# Antibody Fv variants against a DUF2573 family protein

The target is a DUF2573 family protein from Bacillaceae.

Target sequence: MDEFEQEFERFVQKYAELLTGDSSTEVLRKVKLFSLYSHISKTMPDLAKHWMADNPDAKLQIKQIFDELQTLNREHKQKDQS

Starting Fv, numbered sequentially along each chain: VH: QVQLVQSGAEVKKPGSSVKVSCKASGYSHIFYSDHWVRQAPGQGLEWIGYIVPVIDYAEYNQKFKDKATITADESTNTAYMELSSLRSEDTAVYYCARGDQYLDYWGQGTLVTVSS VL: DIQMTQSPSTLSASVGDRVTITCSASSSTSNLHWYQQKPGKAPKLLIYTISNLQSGVPARFSGSGSGTEFTLTISSLQPDDFATYYCHQLNSLSATFGQGTKVEVK

In silico complex, binder last:
Amino acid sequence: MDEFEQEFERFVQKYAELLTGDSSTEVLRKVKLFSLYSHISKTMPDLAKHWMADNPDAKLQIKQIFDELQTLNREHKQKDQS
Amino acid sequence: QVQLVQSGAEVKKPGSSVKVSCKASGYSHIFYSDHWVRQAPGQGLEWIGYIVPVIDYAEYNQKFKDKATITADESTNTAYMELSSLRSEDTAVYYCARGDQYLDYWGQGTLVTVSS
Amino acid sequence: DIQMTQSPSTLSASVGDRVTITCSASSSTSNLHWYQQKPGKAPKLLIYTISNLQSGVPARFSGSGSGTEFTLTISSLQPDDFATYYCHQLNSLSATFGQGTKVEVK
């Protein structure tokens, strides 16, 4: 991994921490998966729909990731307000 | 600072279908869902279902699973609800609303009137 | 599915009265919210998560409760408060509104 890629990885880690209040590699992985999936769903919706139709278990897994990140984000915002 | 603008009132015959749109504008965070809620004349609020547009995931009140289809177009920031096999009992104001844990933003409502 | 029952269905009151509306859930919840609706208008969020006042809502509104029993209170009713009030619960699978409480002029 070159120097630019290392700096970009630190940037993404900071984004995930600011979004969720959580610095674990597990949450970072989920932020990356969710972010890419949501971008594909927006820019190439037919691809995303076709993939979901061929992979029905993935629909529930993406929703579980969304729910987890949503909860972390909400709780992080509430702590910052106190 | 999100504004939800719904499509205009519709007058429909029994047995037909209608598609109501809900266009969001302004800045919103990514962890939201768009809900559909109906209110028949003189009646209370009744939840129909929601969609999470950023992942194209929908859930329905069991009562409406065969009546309503909720979709979204992320590229235009617009949610849709289609009602099929319309009956006079489906005459109501239909609201879209957006939120995370609770519904902060509401559209102005769309009156759907079903009459012959 | 959590069922929500509001009491009373209609309440007649005068300006200055203390108004209390109750909401009962069929099972325990912590995600209970209150909305105000005036005729011809969309509902408006008043209180989120039992007791937190939404920005711009007057301090005369308060929420309380836990478990299955919840209360919306208006400490001194104002002319602007004649409206219908709904409790609402939301979880990851479903949402449910109470049937509503209409607060009208006595």
């Amino acid at each position: 991994m070159d120097e630019f890629e290392q700096e970009f990885e630190r940037f993404v880690q900071k984004y995930a921490e600011l979004l969720t209040g959580d610095s674990s590699t597990e949450v970072l992985r989920k932020v990356k998966l969710f972010s890419l999936y949501s971008h594909i769903s927006k820019t190439m919706p037919d691809l995303a729909k076709h993939w979901m139709a061929d992979n029905p278990d993935a629909k529930l897994q993406i929703k579980q990731i969304f729910d987890e990140l949503q909860t972390l984000n909400r709780e992080h915002k509430q702590k910052d307000q106190s | 600072q999100v504004q939800l603008v719904q499509s205009g009132a519709e007058v429909k015959k029994p047995g037909s279908s209608v598609k109501v749109s809900c266009k969001a504008s302004g800045y919103s965070h990514i962890f939201y869902s768009d809900h559909w809620v109906r209110q028949a004349p003189g009646q209370g609020l009744e939840w129909i279902g929601y969609i999470v547009p950023v992942i194209d995931y929908a859930e329905y009140n069991q009562k409406f699973k065969d009546k309503a289809t909720i979709t979204a177009d992320e590229s235009t920031n617009t949610a849709y609800m289609e009602l099929s096999s319309l009956r006079s009992e489906d005459t109501a104001v239909y609201y879209c609303a957006r939120g995370d844990q609770y519904l902060d933003y509401w559209g102005q409502g769309t009156l759907v009137t079903v009459s012959s | 599915d959590i069922q929500m029952t509001q009491s009373p269905s209609t309440l007649s009151a005068s300006v200055g009265d203390r108004v209390t509306i109750t909401c009962s859930a069929s099972s325990s919840t912590s995600n209970l919210h209150w909305y105000q609706q005036k005729p011809g208008k969309a509902p408006k969020l008043l209180i989120y998560t039992i007791s937190n006042l939404q920005s711009g809502v007057p301090a005369r509104f308060s929420g309380s409760g836990s478990g299955t029993e919840f209360t919306l209170t208006i400490s001194s009713l104002q002319p602007d408060d004649f409206a219908t009030y709904y409790c609402h619960q939301l979880n990851s699978l479903s949402a449910t509104f109470g049937q509503g409480t209409k607060v009208e002029v006595k």

All structures and binding changes described here are predictions of a computational model, not observations.

## CDR-H2 and neighboring loops

The first variant carries heavy-chain Y57M in CDR-H2, where the tyrosine lies against target K59 and K63. A first look at the prediction suggests that Y57M helps binding, and it becomes the baseline. Methionine keeps both lysine contacts and reaches target I62, while the heavy-chain V54 backbone gains a hydrogen bond to target S38. A flexible, nonpolar side chain probably fits among the lysine stems and isoleucine better than a rigid ring.

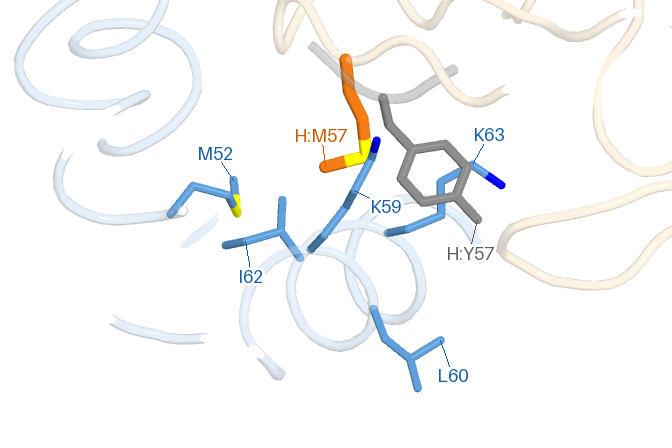
Heavy-chain Y57M near target K59, I62 and K63, with the old side chain gray, the new one orange and target residues blue. Each close-up shows one of several predicted models, with close polar atoms joined by dashes; some don't hold up in repeat predictions, and the text doesn't count them.

Heavy-chain Y27R+V54N+G99L spans all three heavy-chain loops. Y27 has no stable target contact, V54 rests on target F34 and F66, and G99 grazes target Q70. Computed binding is much weaker, and the variant is dropped. R27 makes no lasting contact, the L99 backbone bonds to Q70, and N54 trades the phenylalanines for hydrogen bonds to target S38, S41 and K42. Lost hydrophobic contact is a plausible cause, although the changes are not separated.

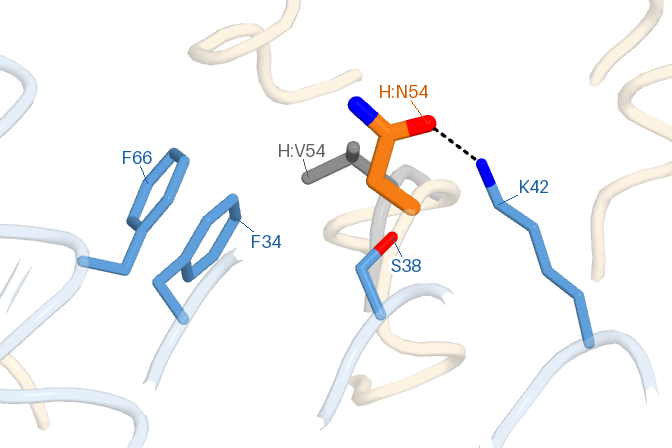
Heavy-chain V54N with target F34, S38, K42 and F66.

The next variant joins heavy-chain S33Q+Y102W with light-chain L90G. Neither S33 in CDR-H1 nor L90 in CDR-L3 engages the target steadily, and Y102 in CDR-H3 only brushes target R74. Compared with the baseline, it is predicted to bind better, and all three changes carry forward. Q33 hydrogen-bonds to target D67 and Q70, W102 lies against R74, and heavy-chain D104 gains a salt bridge to that arginine; G90 stays out of contact. The longer amide and broader ring may both help, but neither can be credited alone.

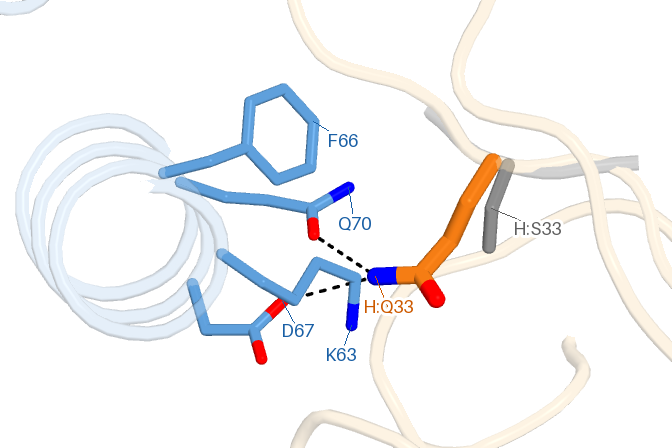
Heavy-chain S33Q with target K63, F66, D67 and Q70.

Heavy-chain V54F enlarges the CDR-H2 residue resting on target F34 and F66. According to the prediction, it makes the binder worse at holding the target, so valine stays. The ring touches F34 and target S38 but not F66, which heavy-chain I55 also loses. The site seems to suit a compact nonpolar group.

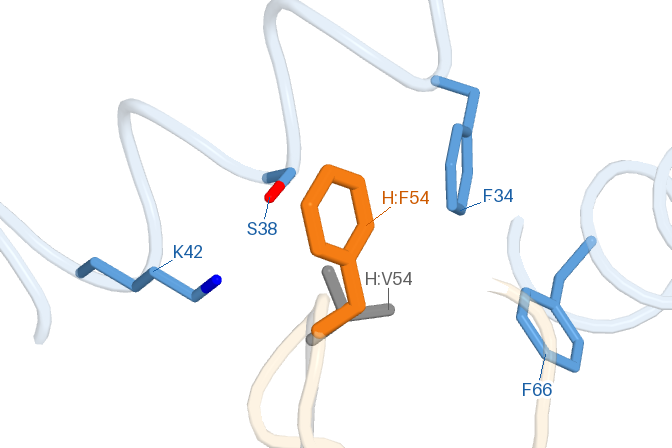
Heavy-chain V54F with target F34, S38, K42 and F66.

## CDR-H3 and CDR-L3

Heavy-chain D104E lengthens a CDR-H3 acid that is salt-bridged to target R74. The model estimates no real change in binding, and the baseline stands. E104 loses the bridge, while heavy-chain H29 gains a hydrogen bond to target K77. The bridge may be dispensable, or the new bond may offset it.

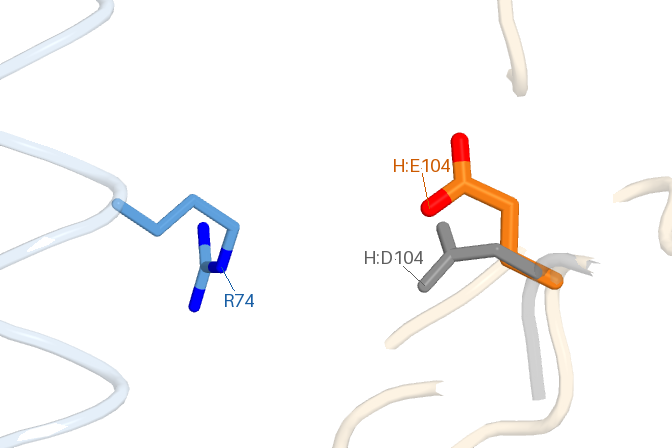
Heavy-chain D104E with target R74.

Light-chain S92Q alters a CDR-L3 serine that hydrogen-bonds to target D67 and, through its backbone, to target K63. With S92Q, predicted affinity stays about where it was, and serine is retained. Glutamine keeps those bonds and extends to target L60 and Q64, but light-chain L93 loses K63. The extra reach apparently brings no net gain.

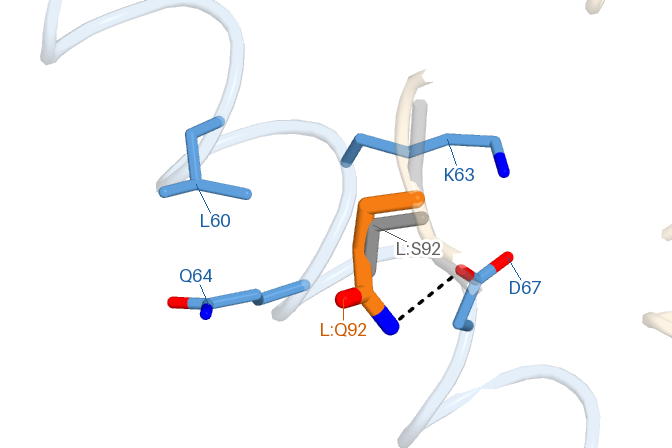
Light-chain S92Q with target L60, K63, Q64 and D67.

## Core and rim of the heavy-chain interface

Heavy-chain I55L changes a CDR-H2 residue nestled against target F34, Y37, S38 and F66. In the model it seems binding-neutral, and it is not adopted. Leucine keeps these partners and adds target I62, suggesting that either isomer fills this largely aromatic site.

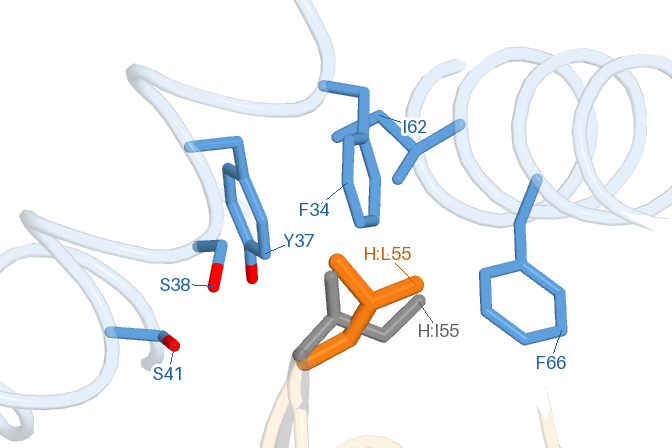
Heavy-chain I55L with target F34, Y37, S38, I62 and F66.

Heavy-chain H29S shrinks a CDR-H1 residue that only skims target K77. The computed result is tighter binding, and this variant becomes the baseline. Serine makes just glancing contact with target N73 and K77, so the contacts do not explain the gain.

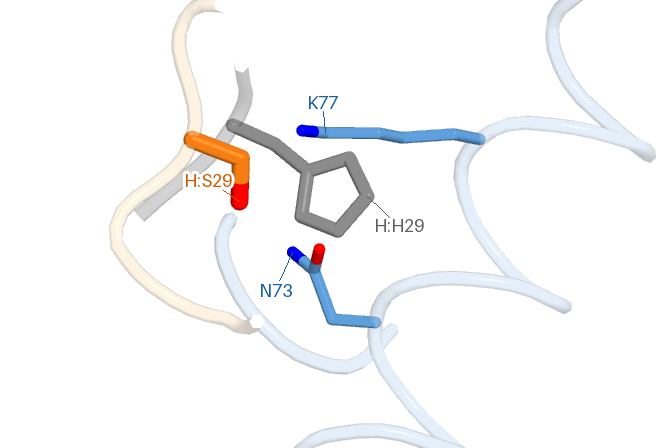
Heavy-chain H29S with target N73 and K77.

Heavy-chain V52I+P53F+D104Y alters CDR-H2 and CDR-H3. V52 contacts target K63 and F66, P53 grazes target K42, and D104 pairs with target R74. Against the baseline, the variant is predicted to bind far worse and is discarded. I52 keeps the valine's partners and F53 adds none, while Y104 loses the salt bridge and heavy-chain Q33 loses its bonds to target D67 and Q70. Since D104E gave up the bridge harmlessly, added bulk or the missing proline may be displacing the loops.

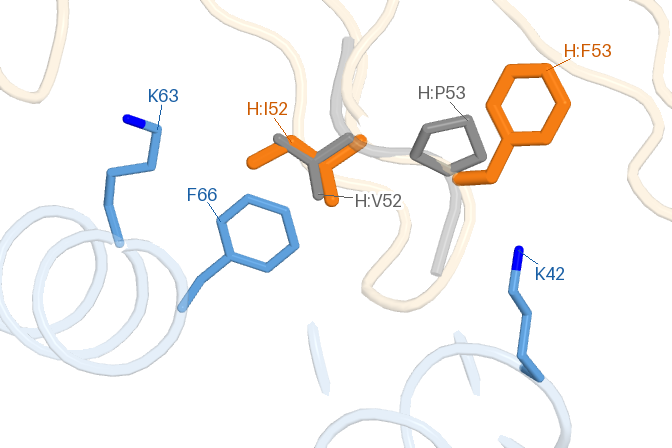
Heavy-chain V52I+P53F with target K42, K63 and F66.

Heavy-chain D100N neutralizes a CDR-H3 aspartate that hydrogen-bonds to target Q70 and forms a salt bridge with target R74. The prediction leaves the binder no better or worse at holding the target, so aspartate remains. Asparagine still touches Q70 and hydrogen-bonds to R74, although heavy-chain W102 loses that arginine. A neutral polar partner appears sufficient here.

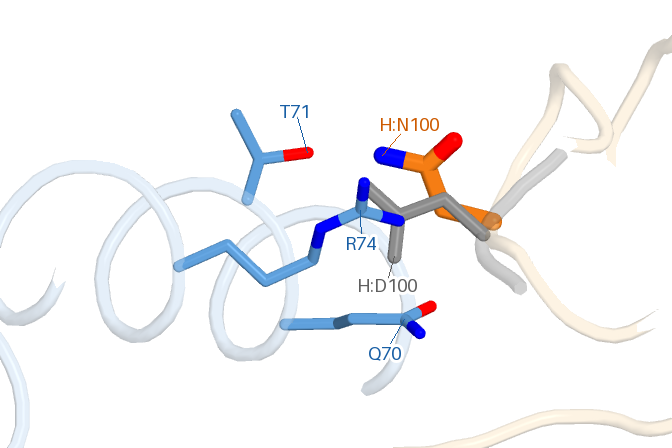
Heavy-chain D100N with target Q70, T71 and R74.

Heavy-chain I55V shortens the side chain lying against target F34, Y37, S38 and F66. The model estimates that it diminishes binding, and isoleucine stays. Valine gains a backbone hydrogen bond to target S41 but no longer reaches F66. Because leucine keeps that contact and is tolerated, side-chain length probably matters more than branching.

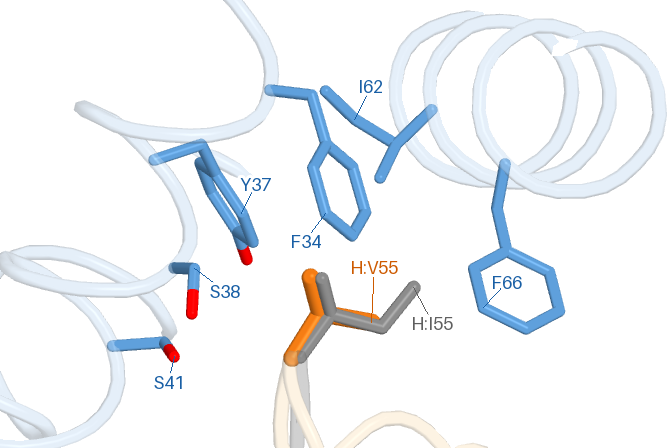
Heavy-chain I55V with target F34, Y37, S38, S41 and F66.

## CDR-H1 and adjoining loops

Heavy-chain F31Q replaces a CDR-H1 ring surrounded by target L19, F34, F66, L69, Q70 and N73. With F31Q, predicted affinity falls sharply, and the change is rejected. Glutamine retains only F66 and loses the backbone hydrogen bond to Q70. A polar amide is probably a poor filler for this mostly hydrophobic pocket.

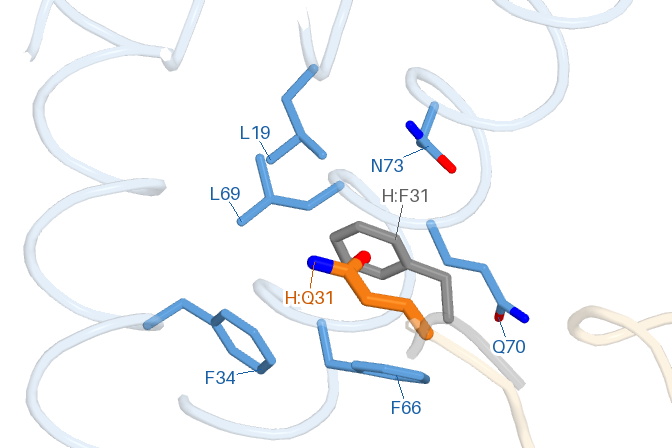
Heavy-chain F31Q with target L19, F34, F66, L69, Q70 and N73.

Heavy-chain Q33S+A58T+Q101N touches each heavy-chain loop. In the baseline, Q33 hydrogen-bonds to target K63, D67 and Q70, the A58 backbone bonds to target K59, and Q101 contacts D67. The combination seems neutral for modelled binding and is not carried forward. T58 keeps its backbone bond, but S33 and N101 make only faint contact. New bonds from heavy-chain S28, S29 and D100 to target K77, N73 and K63, respectively, may compensate; the Q33 bonds appear dispensable in this setting.

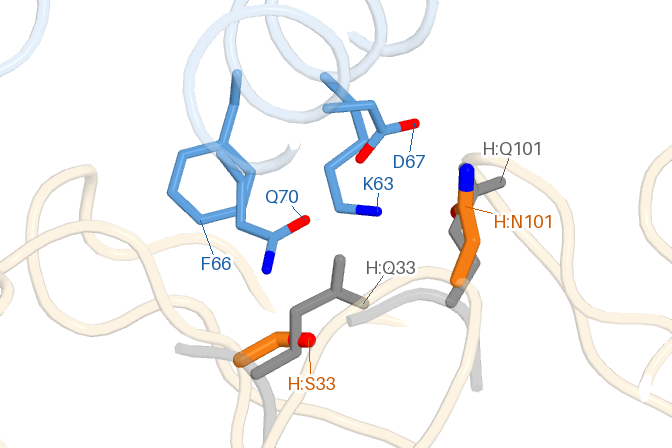
Heavy-chain Q33S+Q101N with target K63, F66, D67 and Q70.

Heavy-chain M57P changes the CDR-H2 methionine lying along target K59, I62 and K63. Computed binding is far weaker, so methionine is kept. Proline has no stable target contact, and the adjacent heavy-chain A58 loses its backbone bond to K59. Proline likely both lacks the reach and distorts the backbone.

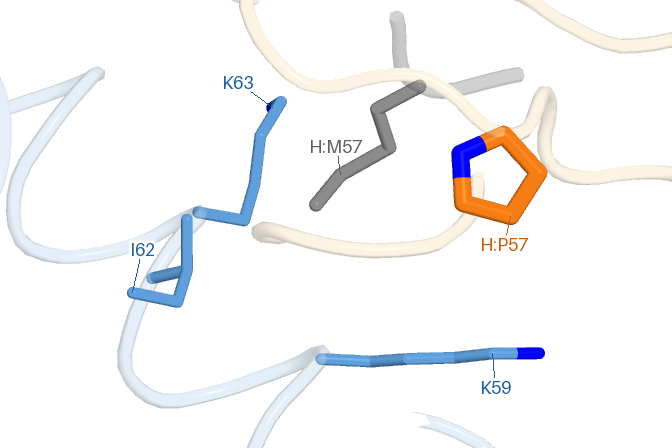
Heavy-chain M57P with target K59, I62 and K63.

Heavy-chain F31Y adds a hydroxyl to the ring enclosed by target L19, F34, F66, L69, Q70 and N73. Relative to the baseline, it is predicted to bind worse, and phenylalanine stays. Tyrosine preserves the ring's contacts, but heavy-chain I30 and I55 lose target F34 and F66, respectively. The hydroxyl may crowd the pocket or be costly to bury.

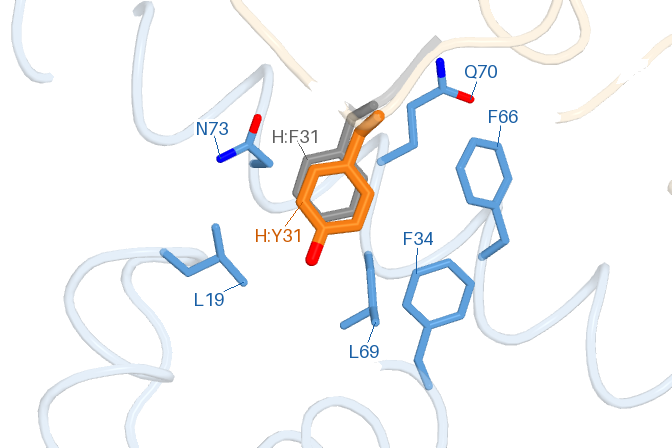
Heavy-chain F31Y with target L19, F34, F66, L69, Q70 and N73.

## The whole interface

The best design carries heavy-chain H29S+S33Q+Y57M+Y102W and light-chain L90G. It is predicted to bind far better than the starting Fv, with a confidently modelled interface.

Final sequence: VH: QVQLVQSGAEVKKPGSSVKVSCKASGYSSIFYQDHWVRQAPGQGLEWIGYIVPVIDMAEYNQKFKDKATITADESTNTAYMELSSLRSEDTAVYYCARGDQWLDYWGQGTLVTVSS VL: DIQMTQSPSTLSASVGDRVTITCSASSSTSNLHWYQQKPGKAPKLLIYTISNLQSGVPARFSGSGSGTEFTLTISSLQPDDFATYYCHQGNSLSATFGQGTKVEVK

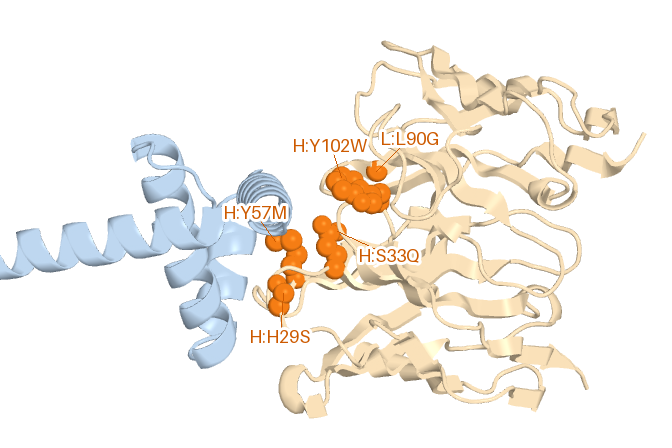
The final complex, with the target pale blue, the binder pale orange and side chains that differ from the start as orange spheres.

The predictions favor close nonpolar contact around target F34 and F66. At the heavy-chain positions, this means phenylalanine at 31, compact valine at 54, isoleucine or leucine at 55, and methionine at 57 to span target K59, I62 and K63. Serine is preferred to histidine at heavy-chain 29, for unclear reasons.

The polar surface around target D67, Q70 and R74 appears more forgiving. The best design meets it with heavy-chain Q33, D100, W102 and D104 and light-chain S92, but neither salt bridge to R74 seems individually necessary.

The predictions argue against polar groups at heavy-chain 31, a bulky ring at 54, a shorter side chain at 55 and proline at 57. Every variant in which heavy-chain 54 or 55 loses target F66 is predicted to bind worse, even when it gains hydrogen bonds.